# Reading a minibinder interface one change at a time

The target was a bacterial dinitrogenase iron-molybdenum cofactor biosynthesis domain-containing protein: MKIAVTSQNRRNITEHAGKCRKFWIYDIEQNRISGRTLLELPIEQSFHQSPPQQAHPLDTVQVLIAGSMGPGLQQRLAAKGIIALVTAETDPDQAVAAYLQGTLSPRGVACTHDHGHDDAHPHAHDH

The starting design was a 94-residue minibinder: SKYKKLYEKTKDYLENIVSLLKELGISLKEFIDFGEEKGYKDYEQADEFYDYYLENKGADEDLLNKIQQNYWSINDYGITDKEILEIMYYYYLQ

This is the structural model for those sequences.
């Protein structure tokens, strides 16, 4: 199993998944992290720039984790059977470990600065 | 002016970028000139600026990423690099 995490600075989970070009690709064996590799995309292969009907380098992953993600990208990933997760966690290793343990805290679905989805009013962190 | 609505929508992100550039020791004029040298290609300024200053100037990657994320928030309105840099020139350098 492969899990992708957006990470433009290679240290933290990045917001705006559709524009991201750097991803940690985690290899998972027997519910454990067995390794990770940095995937770097040219700008024309970001989700924002690439046509949704073309083969994409991230088509081989089962999960994509980001700090924020637009509803269009979420629908695109769902159509390919990729689980789209948005988290407030900023450490890629911690987010993947939490996902594997079933403890990863979801974040609101605000992918742009002018959108707020506030379904759980005490936990609205859509800024 | 032509850009007043766009400026008012994006003012907080623009001010963040100006402040972060100052923290990096990079003037707003240098940021705008960088985009002019690249020919104002659509939606490439944030990525090209990040890559160039990280690779060639050893700039703080966390500050560069914060600039990039604020700039992407402006691009999310459908505002092009040319428009962003013209707004920055008009409201912050004029």
């Amino acid at each position: 199993m492969k899990i992708a995490v957006t990470s433009q600075n290679r240290r933290n989970i990045t917001e705006h998944a559709g524009k991201c070009r750097k991803f940690w690709i985690y290899d998972i064996e027997q519910n454990r992290i067995s390794g990770r590799t940095l995937l770097e995309l040219p700008i024309e292969q970001s989700f924002h720039q690439s046509p949704p009907q073309q083969a994409h380098p991230l088509d081989t992953v089962q999960v994509l984790i980001a700090g924020s993600m637009g509803p269009g990208l979420q629908q695109r990933l769902a159509a390919k059977g990729i689980i789209a997760l948005v988290t407030a966690e900023t450490d890629p290793d911690q987010a993947v470990a939490a996902y594997l343990q079933g403890t990863l805290s979801p974040r609101g679905v605000a992918c742009t600065h002018d959108h707020g989805h506030d379904d759980a009013h005490p936990h609205a962190h859509d800024h | 002016s032509k850009y007043k609505k766009l400026y008012e929508k994006t003012k907080d992100y623009l001010e963040n970028i100006v402040s972060l550039l100052k923290e990096l020791g990079i003037s707003l004029k240098e940021f705008i000139d960088f985009g002019e040298e690249k020919g104002y290609k659509d939606y490439e300024q944030a990525d090209e600026f990040y890559d160039y200053y990280l690779e060639n100037k050893g700039a703080d990657e966390d500050l560069l990423n914060k600039i990039q994320q604020n700039y992407w928030s402006i691009n999310d309105y459908g505002i092009t690099d040319k428009e962003i840099l013209e707004i920055m020139y008009y409201y912050y350098l004029q």

The site centred on a target loop region containing Gln8, Asn9, Arg10, Arg11 and His16, along with nearby Lys19, Arg21, Lys22 and Ile43. The binder met this positively charged surface mainly through its third and fourth helices.

All structures and binding effects here are computed estimates that only experiments could confirm. Each candidate made changes to the working design, the best binder so far, and was compared with it.

## Aspartate 47 to glutamate

Binder Asp47, in helix 3, formed a salt bridge with target Arg21 and rested against target Ile43. Changing it to glutamate was predicted to be harmful. No reliable binding pose emerged. The charge was preserved, so the extra methylene may have put the carboxylate out of position.

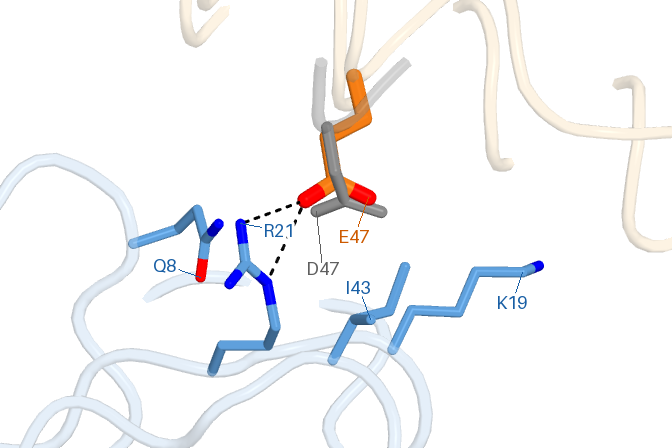
Aspartate 47 to glutamate, with the old side chain gray, the new one orange, and target Gln8, Lys19, Arg21 and Ile43 blue. Here and below, any dashes link polar atoms that lie close in one sampled model; the description keeps to bonds found in a majority of the models.

## Glutamate 44 to glutamine, serine 73 to histidine

The binder's loop residue Glu44 lay against target Ile43, while Ser73, in helix 4, hydrogen-bonded to target His16. The pair of changes was predicted to be very helpful, and this candidate became the working design.

Gln44 kept the Ile43 contact, and His73 packed against His16. Elsewhere, binder Glu48 reached target Ile43, Tyr50 gained a hydrogen bond to target Lys22, and Asn65 met target Gln8, although Trp72 lost target Cys20. A neutral amide may suit hydrophobic Ile43 better, and a ring offers His16 more surface, but neither change was tested alone.

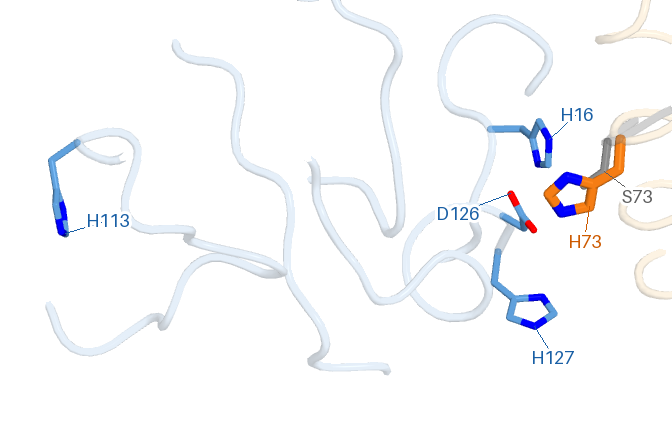
Serine 73 to histidine, with target His16, His113, Asp126 and His127.

## Glutamate 61 to isoleucine, asparagine 75 to methionine

In helix 4, binder Glu61 touched target Asn9 and formed salt bridges with Arg10 and Lys22; binder Asn75 only grazed target Lys19. Predictions rated the combination very harmful. The pose became uncertain, plausibly because isoleucine cannot pair with positive charges, though Met75 may have contributed.

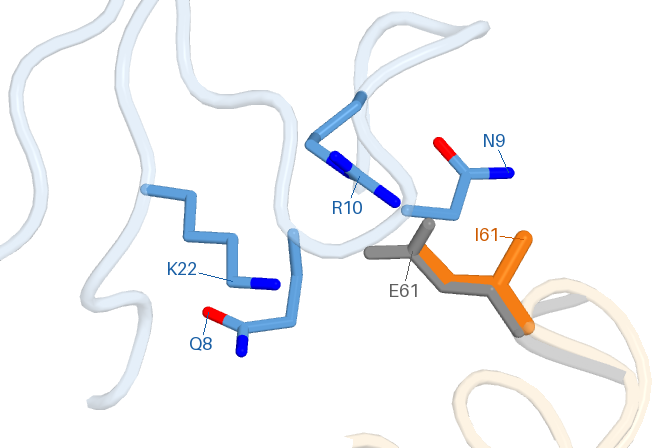
Glutamate 61 to isoleucine, overlaid on the earlier pose near target Asn9, Arg10 and Lys22.

## Tyrosine 50 to arginine, glutamine 68 to leucine

Binder Tyr50, in helix 3, hydrogen-bonded to target Lys22 and the backbone of target Gln8. Binder Gln68, in helix 4, leaned on Gln8 too. Together, the changes were predicted to be strongly harmful, leaving no dependable pose. Arginine might be repelled by Lys22, and leucine would remove a polar neighbour of Gln8.

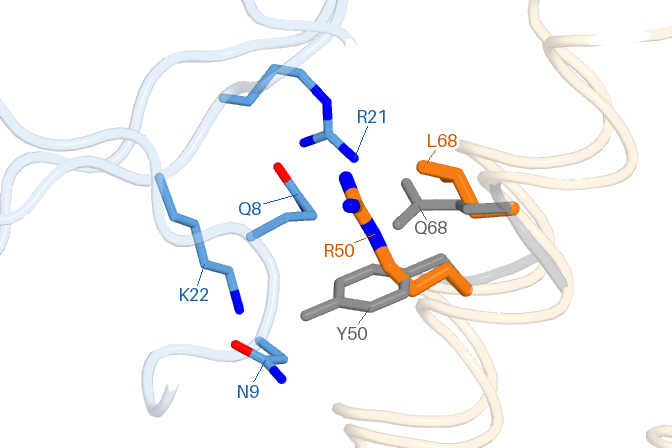
Tyrosine 50 to arginine and glutamine 68 to leucine, overlaid on the earlier pose near target Gln8, Arg21 and Lys22.

## Aspartate 76 to glutamate

From helix 4, binder Asp76 made a hydrogen bond to target His16 and a salt bridge with target Lys19. Lengthening it was predicted to be harmful. Glu76 retained the hydrogen bond but lost the salt bridge, suggesting that the shorter acid was better placed to serve both partners.

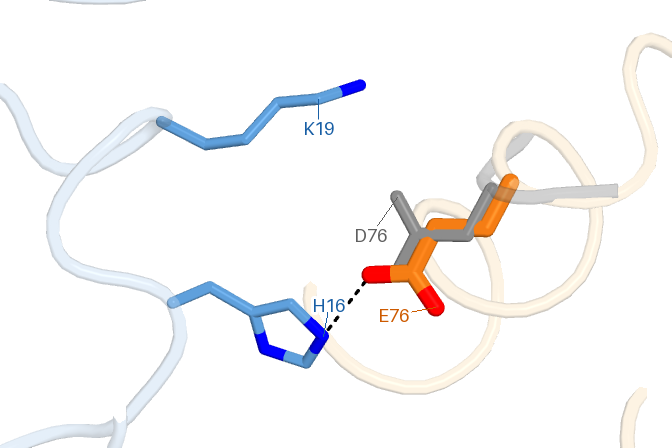
Aspartate 76 to glutamate, with target His16 and Lys19.

## Glutamine 68 to glutamate

This candidate swapped the amide of binder Gln68, which rested on target Gln8, for an acid of similar shape. The predicted effect was very harmful, and the binder could not be placed with confidence. Perhaps the position needs an amide's hydrogen-bond donor, although the observed packing did not establish that.

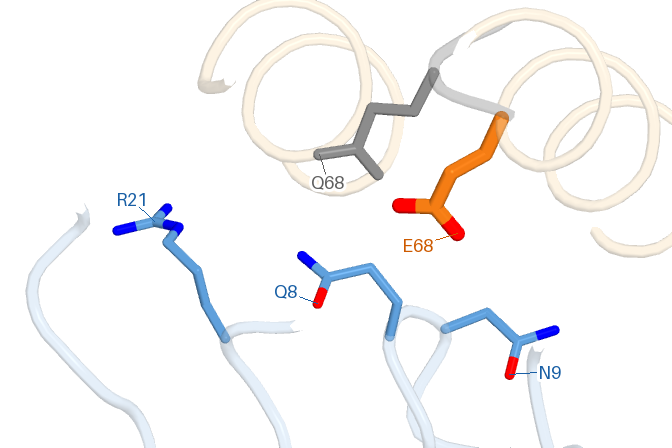
Glutamine 68 to glutamate, with target Gln8, Asn9 and Arg21.

## Tyrosine 13 to histidine, aspartate 51 to glutamate

Binder Tyr13, in helix 1, had no consistent target contact, whereas Asp51, in helix 3, formed a salt bridge with target Arg21. Changing both was predicted to be highly harmful. No trustworthy pose remained. The longer acid may have fitted Arg21 poorly, or His13 may have disturbed the binder's fold.

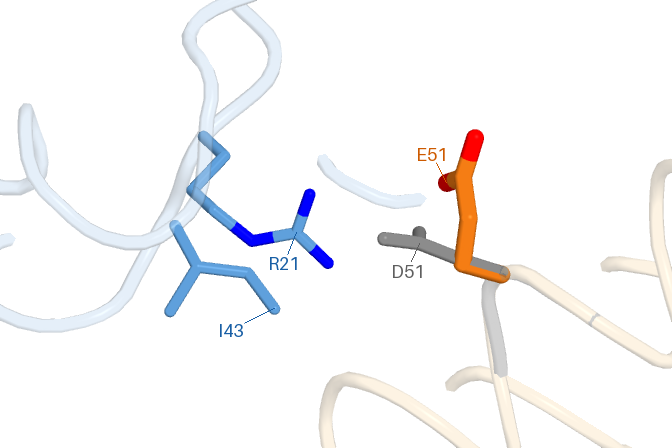
Aspartate 51 to glutamate, overlaid on the earlier pose near target Arg21 and Ile43.

## Glutamate 61 to aspartate

Binder Glu61 bridged target Arg10 and Lys22, and this change shortened it while keeping its charge. It was predicted to be very harmful. The model did not settle on a pose, and a likely explanation is that aspartate lacked the reach to engage both partners.

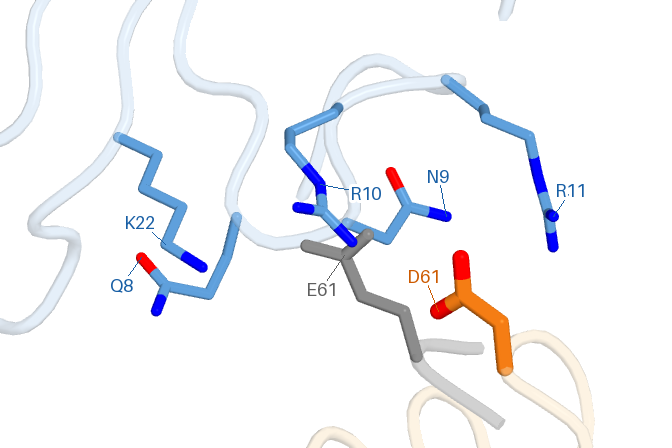
Glutamate 61 to aspartate, with target Asn9, Arg10 and Lys22.

## Alanine 59 to leucine

Binder Ala59 sat in the loop between helices 3 and 4, without steady contact with the target. Leucine here was predicted to be helpful and was carried forward. It made no lasting target contact either, so the interface did not explain the gain.

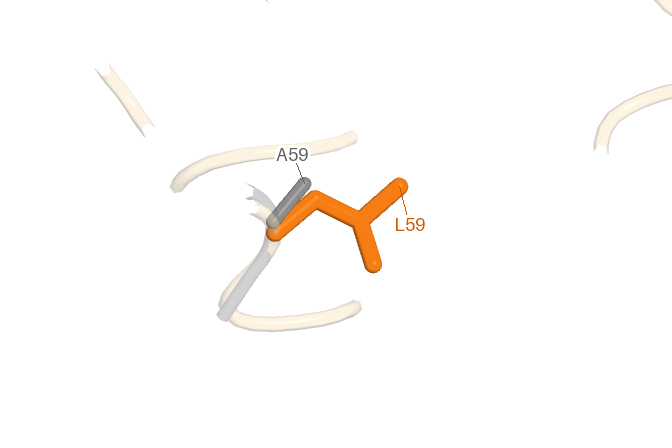
Alanine 59 to leucine, with no target residue close enough to draw.

## Leucine 54 to phenylalanine

Binder Leu54, in helix 3, just brushed target Lys22. Phenylalanine was predicted to be severely harmful, with no convincing pose. Its rigid ring may have crowded the area where binder Tyr50 and Glu61 held that lysine.

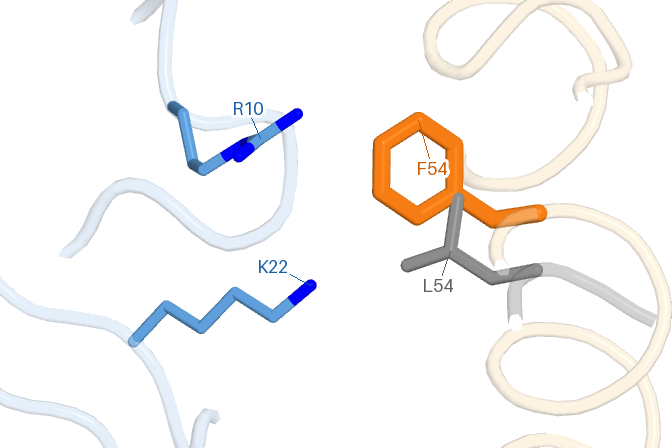
Leucine 54 to phenylalanine, with target Arg10 and Lys22.

## Leucine 14 to glutamine, glutamate 48 to lysine

Binder Leu14, in helix 1, had no regular target partner, and Glu48, in helix 3, packed against target Ile43. These changes were predicted to be helpful, and both entered the working design. Gln14 stayed clear of the target and Lys48 only skimmed Ile43, so the contacts offered no explanation. Lys48 might have eased repulsion among the binder's own acids.

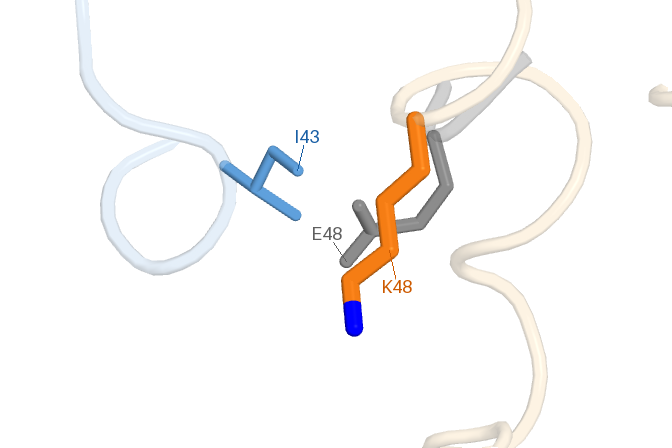
Glutamate 48 to lysine, with target Ile43.

## Aspartate 62 to tyrosine

Binder Asp62, in helix 4, hydrogen-bonded to target Asn9 and formed a salt bridge with target Arg11. Tyrosine was predicted to be very harmful. It lay against Arg11 but made neither polar interaction, and binder Tyr50 stopped packing against target Lys22. Bulk was apparently no substitute for a well-placed charge.

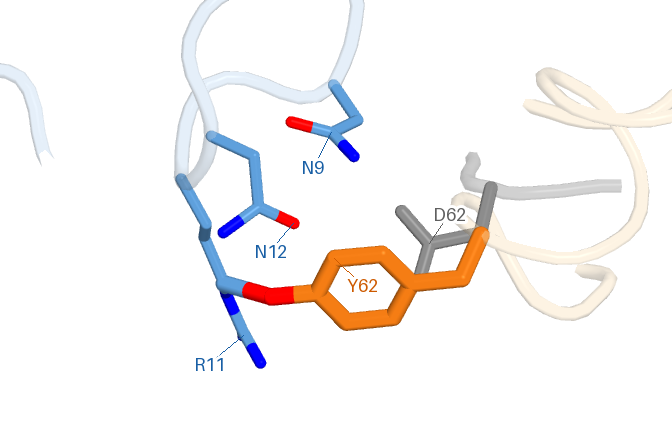
Aspartate 62 to tyrosine, with target Asn9, Arg11 and Asn12.

## Aspartate 62 to glutamate

Here binder Asp62, the partner of target Asn9 and Arg11, became the longer acid. The prediction was harmful, though less so than for tyrosine. Glu62 preserved the salt bridge but lost the Asn9 hydrogen bond and the packing against Arg11. Together, the two candidates suggested that charge and length both mattered.

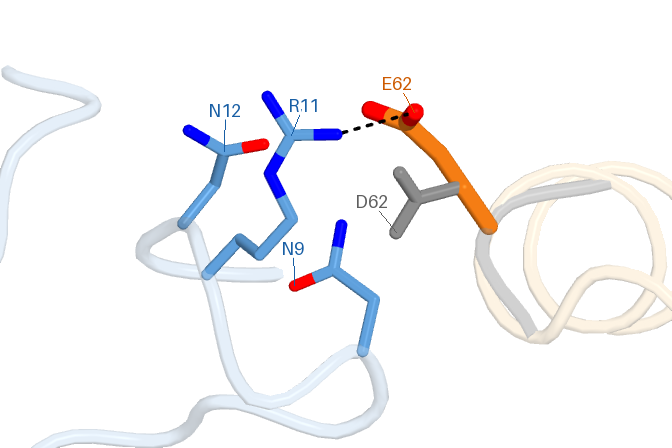
Aspartate 62 to glutamate, with the old binder overlaid on the new pose near target Asn9 and Arg11.

## Tyrosine 50 to tryptophan, glutamate 61 to arginine

Binder Tyr50 and Glu61 shared target Lys22, and also engaged target Gln8 and Arg10, respectively. Replacing both was predicted to be very harmful and gave no reliable pose. Tryptophan lacks tyrosine's hydroxyl, and arginine would face like charges, so either could have been responsible.

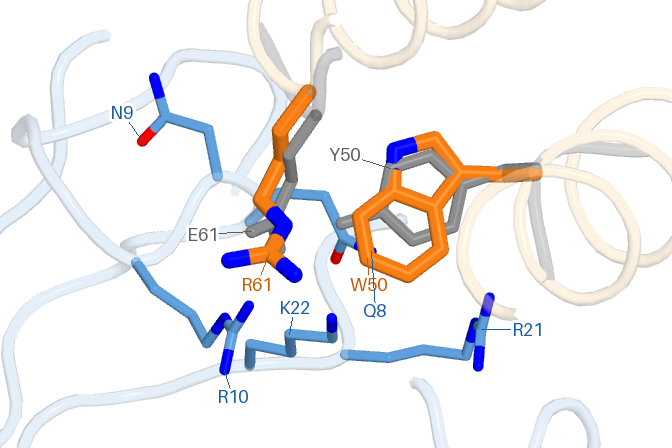
Tyrosine 50 to tryptophan and glutamate 61 to arginine, overlaid on the earlier pose near target Gln8, Arg10 and Lys22.

## Tyrosine 43 to lysine, lysine 48 to glutamate

The binder's loop residue Tyr43 lightly touched target His48 and Gln49, and binder Lys48 grazed target Ile43. This candidate's changes were predicted to be strongly harmful. Lys43 kept the faint contacts and Glu48 packed against Ile43 again, while binder Tyr50 lost its packing with target Lys22. Earlier working designs had carried Glu48, which cast some suspicion on Lys43, but the cause remained unclear.

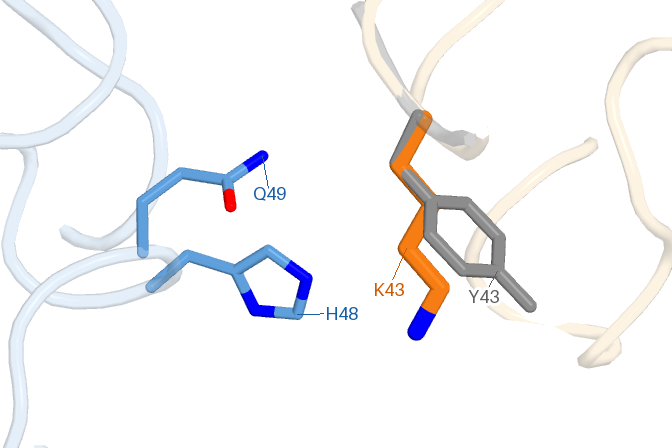
Tyrosine 43 to lysine, with target His48 and Gln49.

## Tyrosine 43 to histidine, glutamine 68 to tyrosine

Binder Tyr43 skimmed target His48 and Gln49, while binder Gln68 rested on target Gln8. A very harmful effect was predicted for the pair, and the pose was unresolved. Leucine, glutamate and now tyrosine at 68 had all accompanied large losses, hinting at a preference for glutamine, although only glutamate was tested alone.

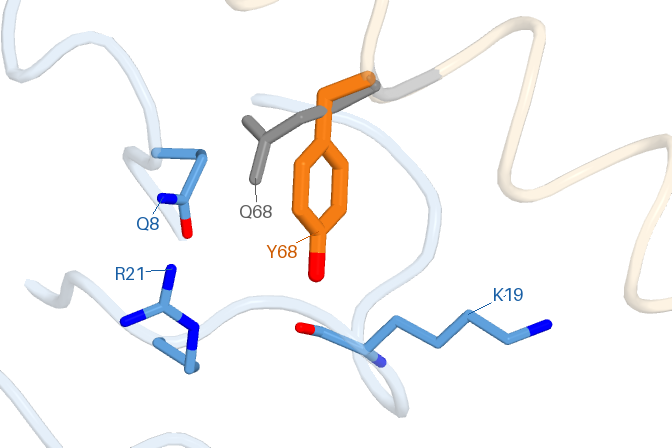
Glutamine 68 to tyrosine, overlaid on the earlier pose near target Gln8, Lys19 and Arg21.

## Aspartate 51 to asparagine, glutamate 61 to aspartate

Binder Asp51 paired with target Arg21, and binder Glu61 with target Arg10 and Lys22. The two changes were predicted to be very harmful.

The binder shifted. Asn51 hydrogen-bonded to Lys22 instead of pairing with Arg21, and Asp61 kept Arg10 but lost Lys22. Binder Tyr50 also let go of Lys22 and packed against target Gln8, which Asn65 left, while His73 gained a hydrogen bond to target Glu15. The new contacts apparently could not repay the lost salt bridges.

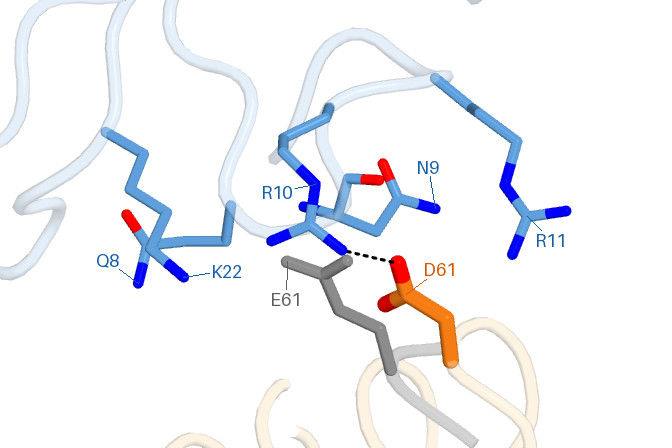
Glutamate 61 to aspartate, with target Asn9, Arg10 and Lys22.

## What this target wants from a binder

The best design carried Gln14, Gln44, Lys48, Leu59 and His73. It had a confidently modelled interface and was predicted to bind far better than the start.

Its sequence was: SKYKKLYEKTKDYQENIVSLLKELGISLKEFIDFGEEKGYKDYQQADKFYDYYLENKGLDEDLLNKIQQNYWHINDYGITDKEILEIMYYYYLQ

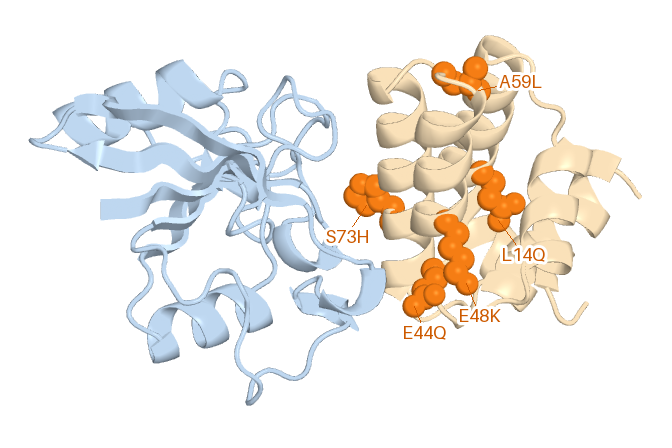
The final complex, with the target pale blue, the binder pale orange and the changed side chains as orange spheres.

The predictions favor acids of particular lengths opposite the target's positive charges. On the binder, that means aspartates at 47 and 51 for target Arg21, glutamate at 61 for Arg10 and Lys22, aspartate at 62 for Asn9 and Arg11, and aspartate at 76 for His16 and Lys19.

Between these, they favor keeping binder Tyr50 to link target Gln8 and Lys22, the neutral amides Asn65 and Gln68 beside target Gln8, and Gln69, Trp72 and His73 around target His16. Binder Gln44 covers target Ile43, though its benefit was seen only together with His73.

They argue against swapping aspartate and glutamate at these salt bridges, removing or reversing those charges, placing an acid at 68, or enlarging Leu54 to phenylalanine. Room for improvement appeared mostly at the edge of the interface and beyond it, where contacts alone often could not explain the predicted gain.